# Mutations in a nanobody against a PemK/MazF family toxin

The target is a type II toxin-antitoxin system PemK/MazF family toxin.

Target sequence: MRWWPEPTAGEIVWCHFPDNIHPKPKPRPGLIVSTKEDDEGMTFVSVAYGTSQKTDRLYSGEFRIAKSEHPAAYNSAGLSYDTKFDLRNVLELPFNDAYFSVPPHAPHGQLPKLGTLHPSMVKIAATAFAAASK

Starting nanobody (VHH), numbered sequentially: EVQLVESGGGVVQPGGSLRLSCAASGSMDGVVFVYWYRQAAGIERELIATITSGGITDYVDSVKGRFTISRDNSENTMYLQMNSLRAEDTGLYYCAALLLRDGKPKMYWGQGTLVTVSS

Modelled complex:
């Protein structure tokens, strides 16, 4: 079991979001929205689900990073496709290799990191997530 | 569960400064964003500043360079430093926090603190 060092909220990570079908589902971009340590010092992260599907449509609680709209944010996040994130679909996961893996080409070395949420997206994300709380 | 209480509002001349505080009681575990909103009379409440749990800040254009949002985790308190105040900054200022509770986003609001900028 490989545990990674505690990340910073705002990092984009390569996450195998659990489902009820596959033992280790295909990885997707995940947005870390908070972190914590358990009583034994092990790192857990709350990760918002990312998808490249239907990014032209945003439901309440979603925001997207699209290359044509925010090219600097797209590049900063380390994305290969336009991606939307859904704060209504957030899981708390142990930050280890059961749920995370190093992305192809290891852009940040031996870390499960794609990139970081660009500051230009913070107000957009904050507004979308506030709407989701209603 | 979480209660937010703002303080530091008052009357100040244009060009002046104020520091607003937002004290949280209860657990801030799962915090995603902290916000400052303001509401002028007869207008909808508007977002003016936000900070992520990781410390990344953003502002609306009308306050950029004048206002600074910050957070002191050791005191469980959030701040808004307001400099170069203008008459248009007059309003009721609210602190808010978005937390994950049972995997769902929940918004918690303070009651507001009044800022009056008068010439």

All structures and outcomes here are computed predictions, and none has been confirmed by experiment.

## Trial 1: Pro105 to Ala

Binder Pro105, in CDR3, rests against Ala132 and Ser133 in the target's C-terminal helix. With alanine in its place, the modelled interface deteriorates sharply. Ala105 keeps only the Ser133 contact, which suggests that in this setting a methyl group covers the helix less well than the proline ring. The starting design remains the parent sequence.

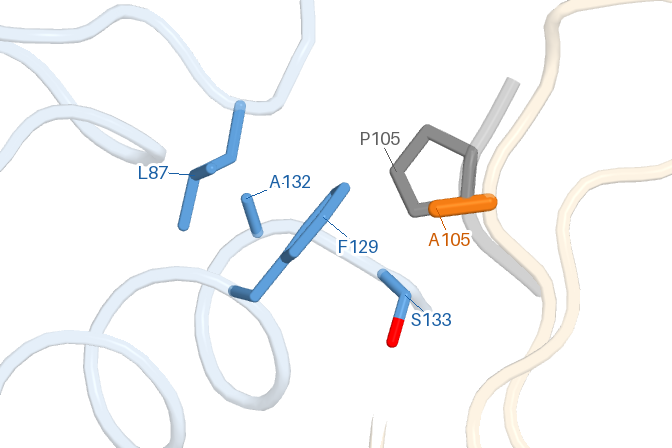
Pro105 to Ala, with the old side chain in gray, the new one in orange, and target Leu87, Phe129, Ala132 and Ser133 in blue. Only one of the repeated predictions is pictured each time, with dashes for its possible hydrogen bonds; a bond that most other predictions lack is treated as absent in the text.

## Trial 2: Asp58 to Tyr

Asp58 in CDR2 lies against target Val122 and Lys123 and hydrogen-bonds to the Lys123 backbone. When it becomes tyrosine, the modelled interface improves. Tyr58 touches both residues without the hydrogen bond, and binder Tyr35 loses contact with target Ala130. A broad ring probably suits the valine and the aliphatic part of the lysine well enough to outweigh those losses. Tyr58 enters the parent sequence.

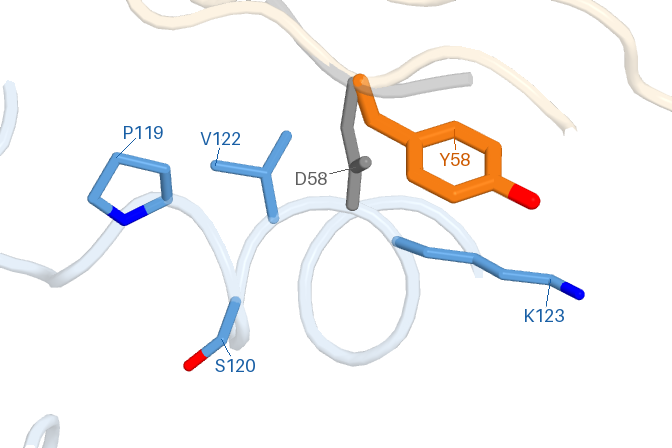
Asp58 to Tyr beside target Pro119, Ser120, Val122 and Lys123.

## Trial 3: Tyr58 to Ile

Isoleucine replaces the new Tyr58, which covers target Val122 and Lys123. The modelled interface deteriorates severely. The binder can no longer be placed reliably, so there are no new contacts to interpret. Hydrophobic character alone appears insufficient here, and Tyr58 stays.

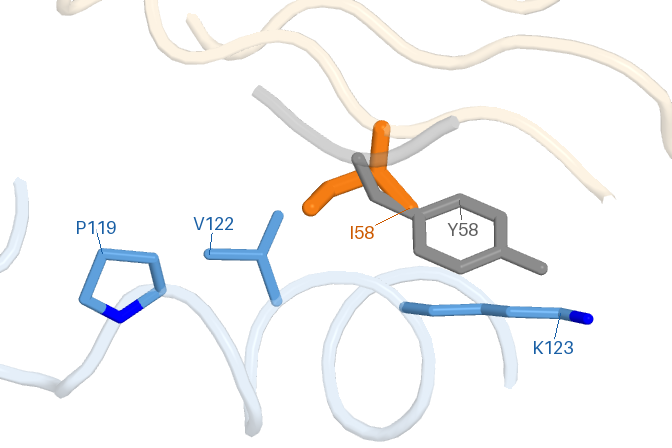
Tyr58 to Ile, with target Pro119, Val122 and Lys123.

## Trial 4: Val31 to Leu

Val31 in CDR1 only grazes Val33 and Ser34 on a target strand. Mutating it to leucine improves the modelled interface. Leu31 forms a hydrogen bond to Ser34 through its own backbone, so the benefit may be indirect: a residue without valine's beta branch could let the loop settle against the strand. Leu31 is carried forward.

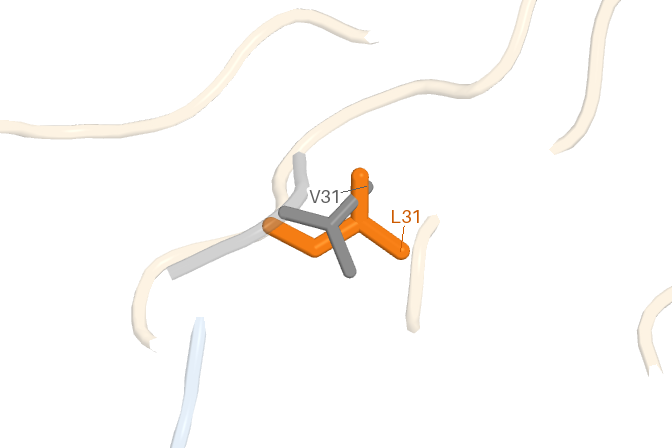
Val31 to Leu, with no target residue close enough to be drawn.

## Trial 5: Thr57 to Ala

This mutation trims CDR2 residue Thr57, which is in marginal contact with target Val122, to alanine. The modelled interface is essentially unchanged. Ala57 is just as peripheral, while binder Thr50 picks up a contact with target Ala126. The threonine side chain seems to contribute little, and the mutation is not kept.

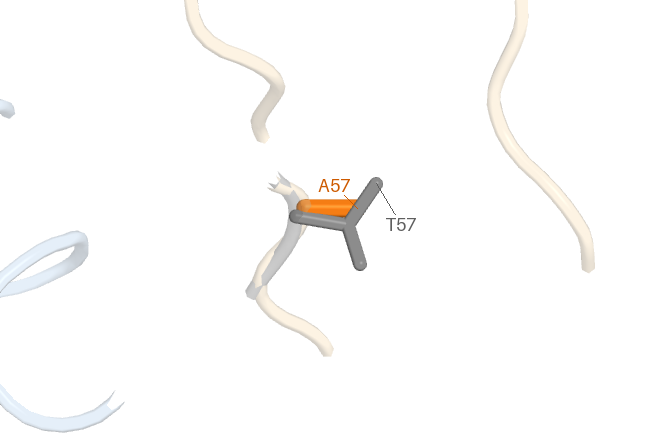
Thr57 to Ala, with no target residue near enough to show.

## Trial 6: Tyr58 to Asp

Binder Tyr58, lying over target Val122 and Lys123, returns to aspartate, now with Leu31 present. The modelled interface deteriorates. Asp58 touches both residues and restores the hydrogen bond to the Lys123 backbone, and binder Tyr35 and Thr50 gain contacts with target Ala130 and Ala126, respectively. Aromatic packing is apparently worth more than these additions, perhaps partly because a carboxylate is costly to shield from water. The parent sequence keeps Tyr58.

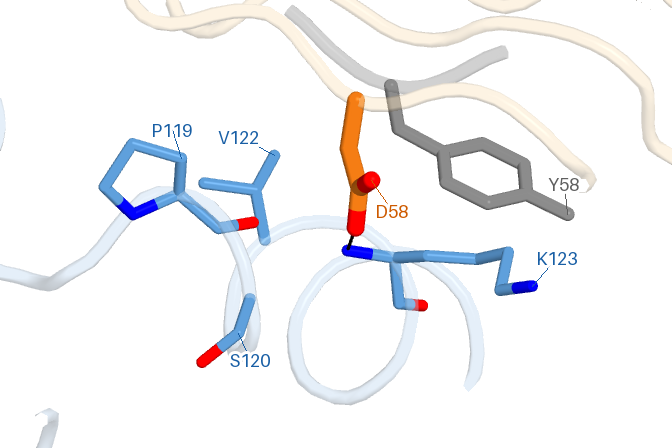
Tyr58 to Asp next to target Pro119, Ser120, Val122 and Lys123.

## Trial 7: Ser53 to Phe

Ser53 in CDR2 hydrogen-bonds to the backbone of target Val33. With phenylalanine here, the modelled interface deteriorates greatly. Phe53 leans on target Ala9 instead, and binder Thr50 meets target Ala126. These contacts probably cannot make up for depriving the strand's backbone of its polar partner. Ser53 is retained.

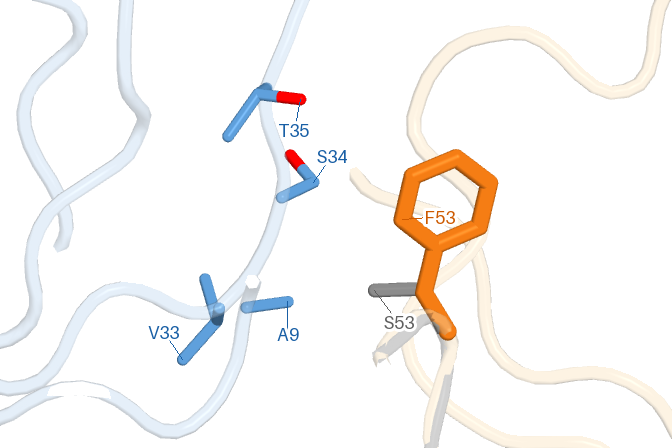
Ser53 to Phe, with target Ala9, Val33, Ser34 and Thr35.

## Trial 8: Pro105 to Leu

In the current parent sequence, Pro105 touches target Phe129 as well as Ala132 and Ser133. On mutation to leucine, the modelled interface deteriorates. Leu105 holds all three contacts and reaches target Leu87, but binder Leu31 and Ser53 both lose their hydrogen bonds to the target strand. The longer side chain may gain local packing by shifting the whole binder. The mutation is dropped.

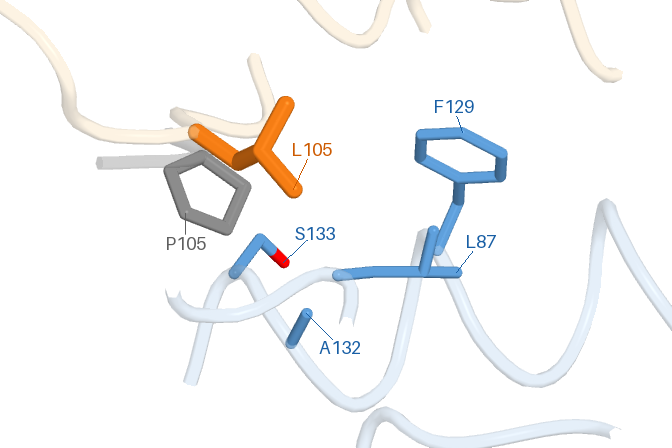
Pro105 to Leu among target Leu87, Phe129, Ala132 and Ser133.

## Trial 9: Tyr35 to Phe

Tyr35 in CDR1 sits against target Ala126 and hydrogen-bonds to its backbone. Phenylalanine removes just the hydroxyl, and the modelled interface deteriorates. The ring still meets Ala126 and binder Ile56 gains a contact with target Leu117, but the hydrogen bond is gone. That loss is the likely cause, and Tyr35 stays.

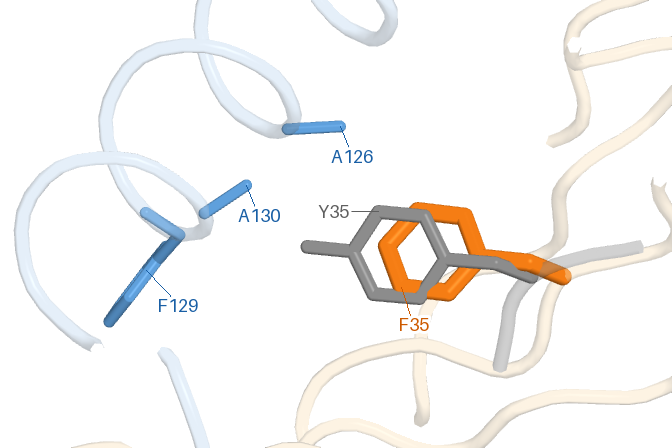
Tyr35 to Phe beside target Ala126, Phe129 and Ala130.

## Trial 10: Pro105 to Phe

Phenylalanine replaces binder Pro105 against target Phe129, Ala132 and Ser133. A large deterioration of the modelled interface follows. Phe105 adds contacts with target Val33, Leu87 and Val90, yet binder Leu31 and Ser53 lose their hydrogen bonds, and binder Leu100 comes off Val90. The bulky ring seems to make room for itself at the expense of other interactions. Pro105 remains.

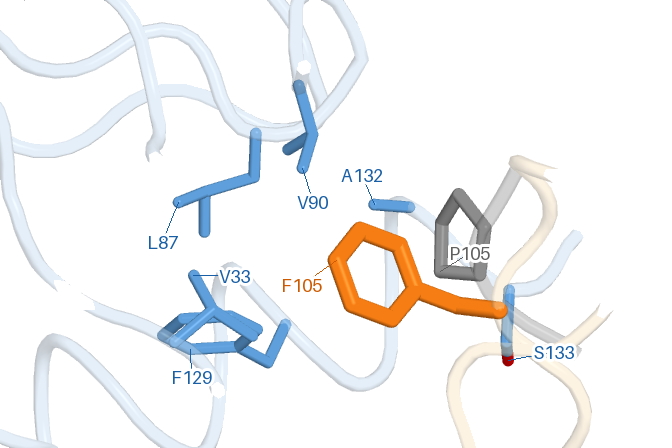
Pro105 to Phe, with target Val33, Leu87, Val90, Phe129, Ala132 and Ser133.

## Trial 11: Pro105 to Thr

The same proline, touching target Phe129, Ala132 and Ser133, becomes a small, polar threonine. The modelled interface deteriorates steeply. Thr105 keeps only Ser133, while binder Leu31 loses its hydrogen bond and binder Val32 leaves target Val33. A hydroxyl may be a poor match for this mostly nonpolar patch, and the loop may also change shape. The parent sequence is unchanged.

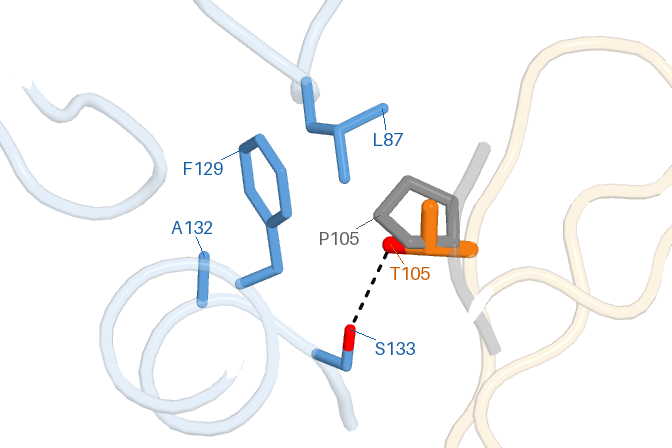
Pro105 to Thr near target Leu87, Phe129, Ala132 and Ser133.

## Trial 12: Ser53 to Ile

Isoleucine takes the place of binder Ser53, the hydrogen-bond partner of the target's Val33 backbone. The modelled interface deteriorates by a wide margin. Ile53 only brushes target Ala9 and Val33, and the bond from binder Leu31 to target Ser34 also disappears. Together with the phenylalanine result, this suggests a need for a small polar residue, although neither trial separates size from hydrogen bonding. Ser53 stays.

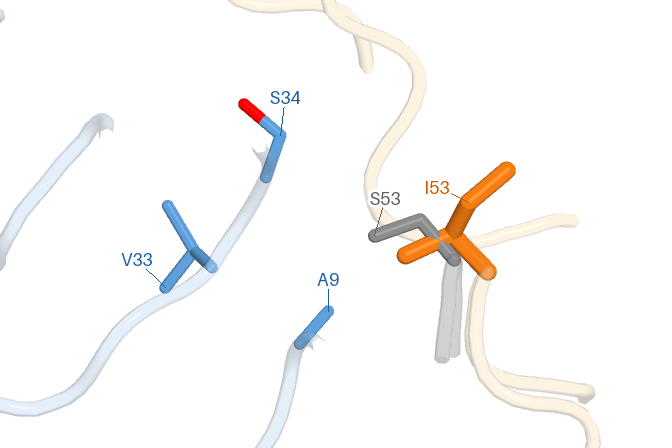
Ser53 to Ile beside target Ala9, Val33 and Ser34.

## Trial 13: Pro105 to Val

Valine, nonpolar and close to proline in size, replaces binder Pro105 over target Phe129, Ala132 and Ser133. The modelled interface deteriorates sharply. All three local contacts survive, but the hydrogen bonds of binder Leu31 and Ser53 do not. Local packing therefore does not explain the result; in this parent sequence, proline's constrained backbone may help orient the binder. Valine is not adopted.

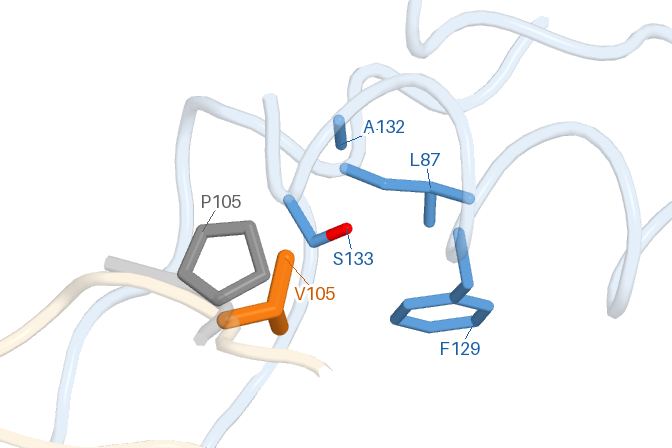
Pro105 to Val, with target Leu87, Phe129, Ala132 and Ser133.

## Trial 14: Leu98 to Gly

Leu98 in CDR3 presses against target Phe129, and mutation to glycine removes its side chain entirely. The modelled interface improves. Gly98 has little contact with Phe129, while binder Met107 now reaches target Ser133. The freed space or added flexibility may let CDR3 fit more comfortably around the helix. Gly98 joins Leu31 and Tyr58 in the parent sequence.

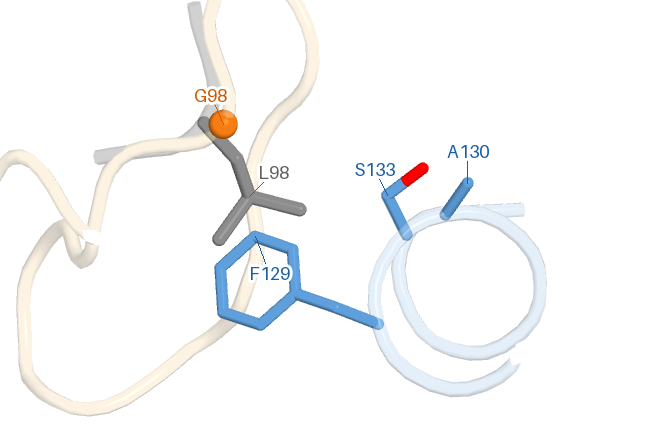
Leu98 to Gly next to target Phe129, Ala130 and Ser133.

## Trial 15: Pro105 to Ala

Binder Pro105, still on target Phe129, Ala132 and Ser133, is mutated to alanine in the updated parent sequence. The modelled interface holds about steady. Ala105 keeps all three contacts, whereas in trial 1 it touches only Ser133. Gly98 may allow a smaller residue to reach the helix, but the two backgrounds also differ at binder positions 31 and 58, so the cause is not isolated. Pro105 is kept.

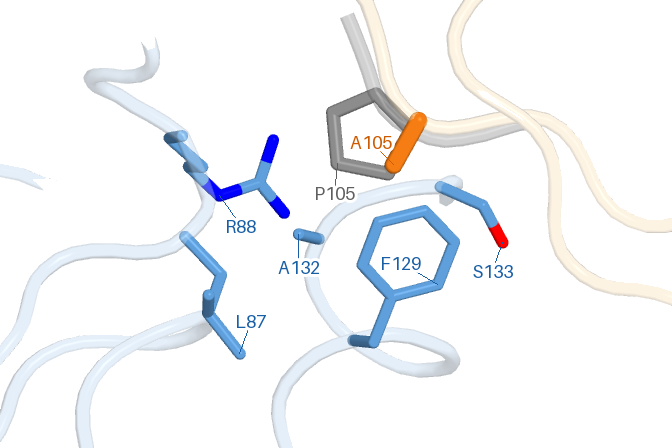
Pro105 to Ala among target Leu87, Arg88, Phe129, Ala132 and Ser133.

## Trial 16: Pro105 to Ile

Isoleucine replaces binder Pro105 at its contact with target Phe129, Ala132 and Ser133. There is no appreciable change in the modelled interface. Ile105 retains those partners and adds target Arg88, while binder Leu31 loses its hydrogen bond to target Ser34. The gain and loss may roughly cancel, and the parent sequence keeps proline.

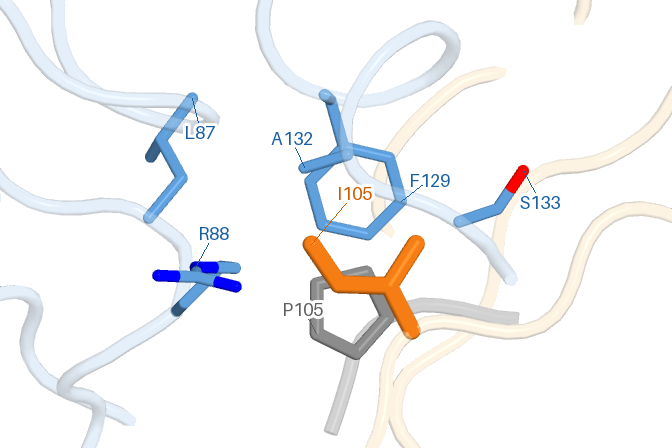
Pro105 to Ile, with target Leu87, Arg88, Phe129, Ala132 and Ser133.

## Val31 to Leu, Asp58 to Tyr and Leu98 to Gly together

The best design is the one from trial 14, which carries these three mutations. Its modelled interface is greatly improved over the start and is predicted with confidence.

Final sequence: EVQLVESGGGVVQPGGSLRLSCAASGSMDGLVFVYWYRQAAGIERELIATITSGGITYYVDSVKGRFTISRDNSENTMYLQMNSLRAEDTGLYYCAAGLLRDGKPKMYWGQGTLVTVSS

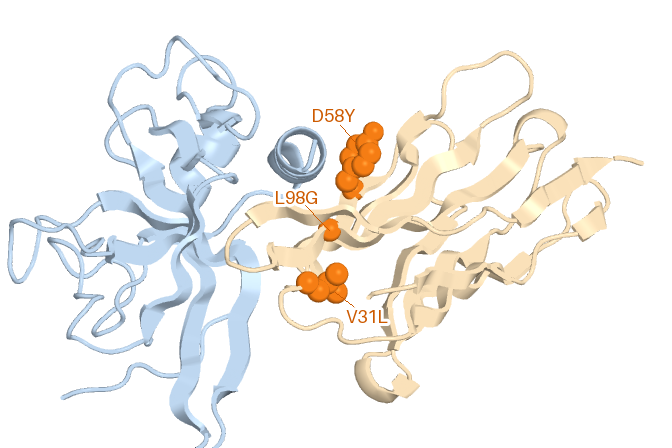
The final complex, with the target in pale blue, the binder in pale orange and the side chains that differ from the start as orange spheres.

## What the predictions favor

The predictions favor aromatic and nonpolar coverage of the target's helical surface from Pro119 to Ser133. Binder Thr52, Ile56 and Tyr58 gather around target Val122, with tyrosine preferred to aspartate and strongly preferred to isoleucine at position 58. Binder Phe33 and Tyr35 cover target Ala126, while binder Val32, Phe33, Leu100 and Pro105 surround target Phe129. Binder Met107 meets target Ala130 and Ser133. Of these binder positions, only 35, 58 and 105 are tested by mutation.

Three hydrogen bonds appear worth preserving: from the binder's Tyr35 hydroxyl to the target's Ala126 backbone, from its small, polar Ser53 to the target's Val33 backbone, and from its Leu31 backbone to target Ser34.

In CDR3, the predictions favor glycine over leucine at position 98. Nothing tried beats proline at 105, although alanine and isoleucine roughly match it in the final background. The changes to avoid are large hydrophobic residues at 53, removal of the hydroxyl at 35, and bulk at 105 that adds local contacts while breaking both hydrogen bonds to the target strand.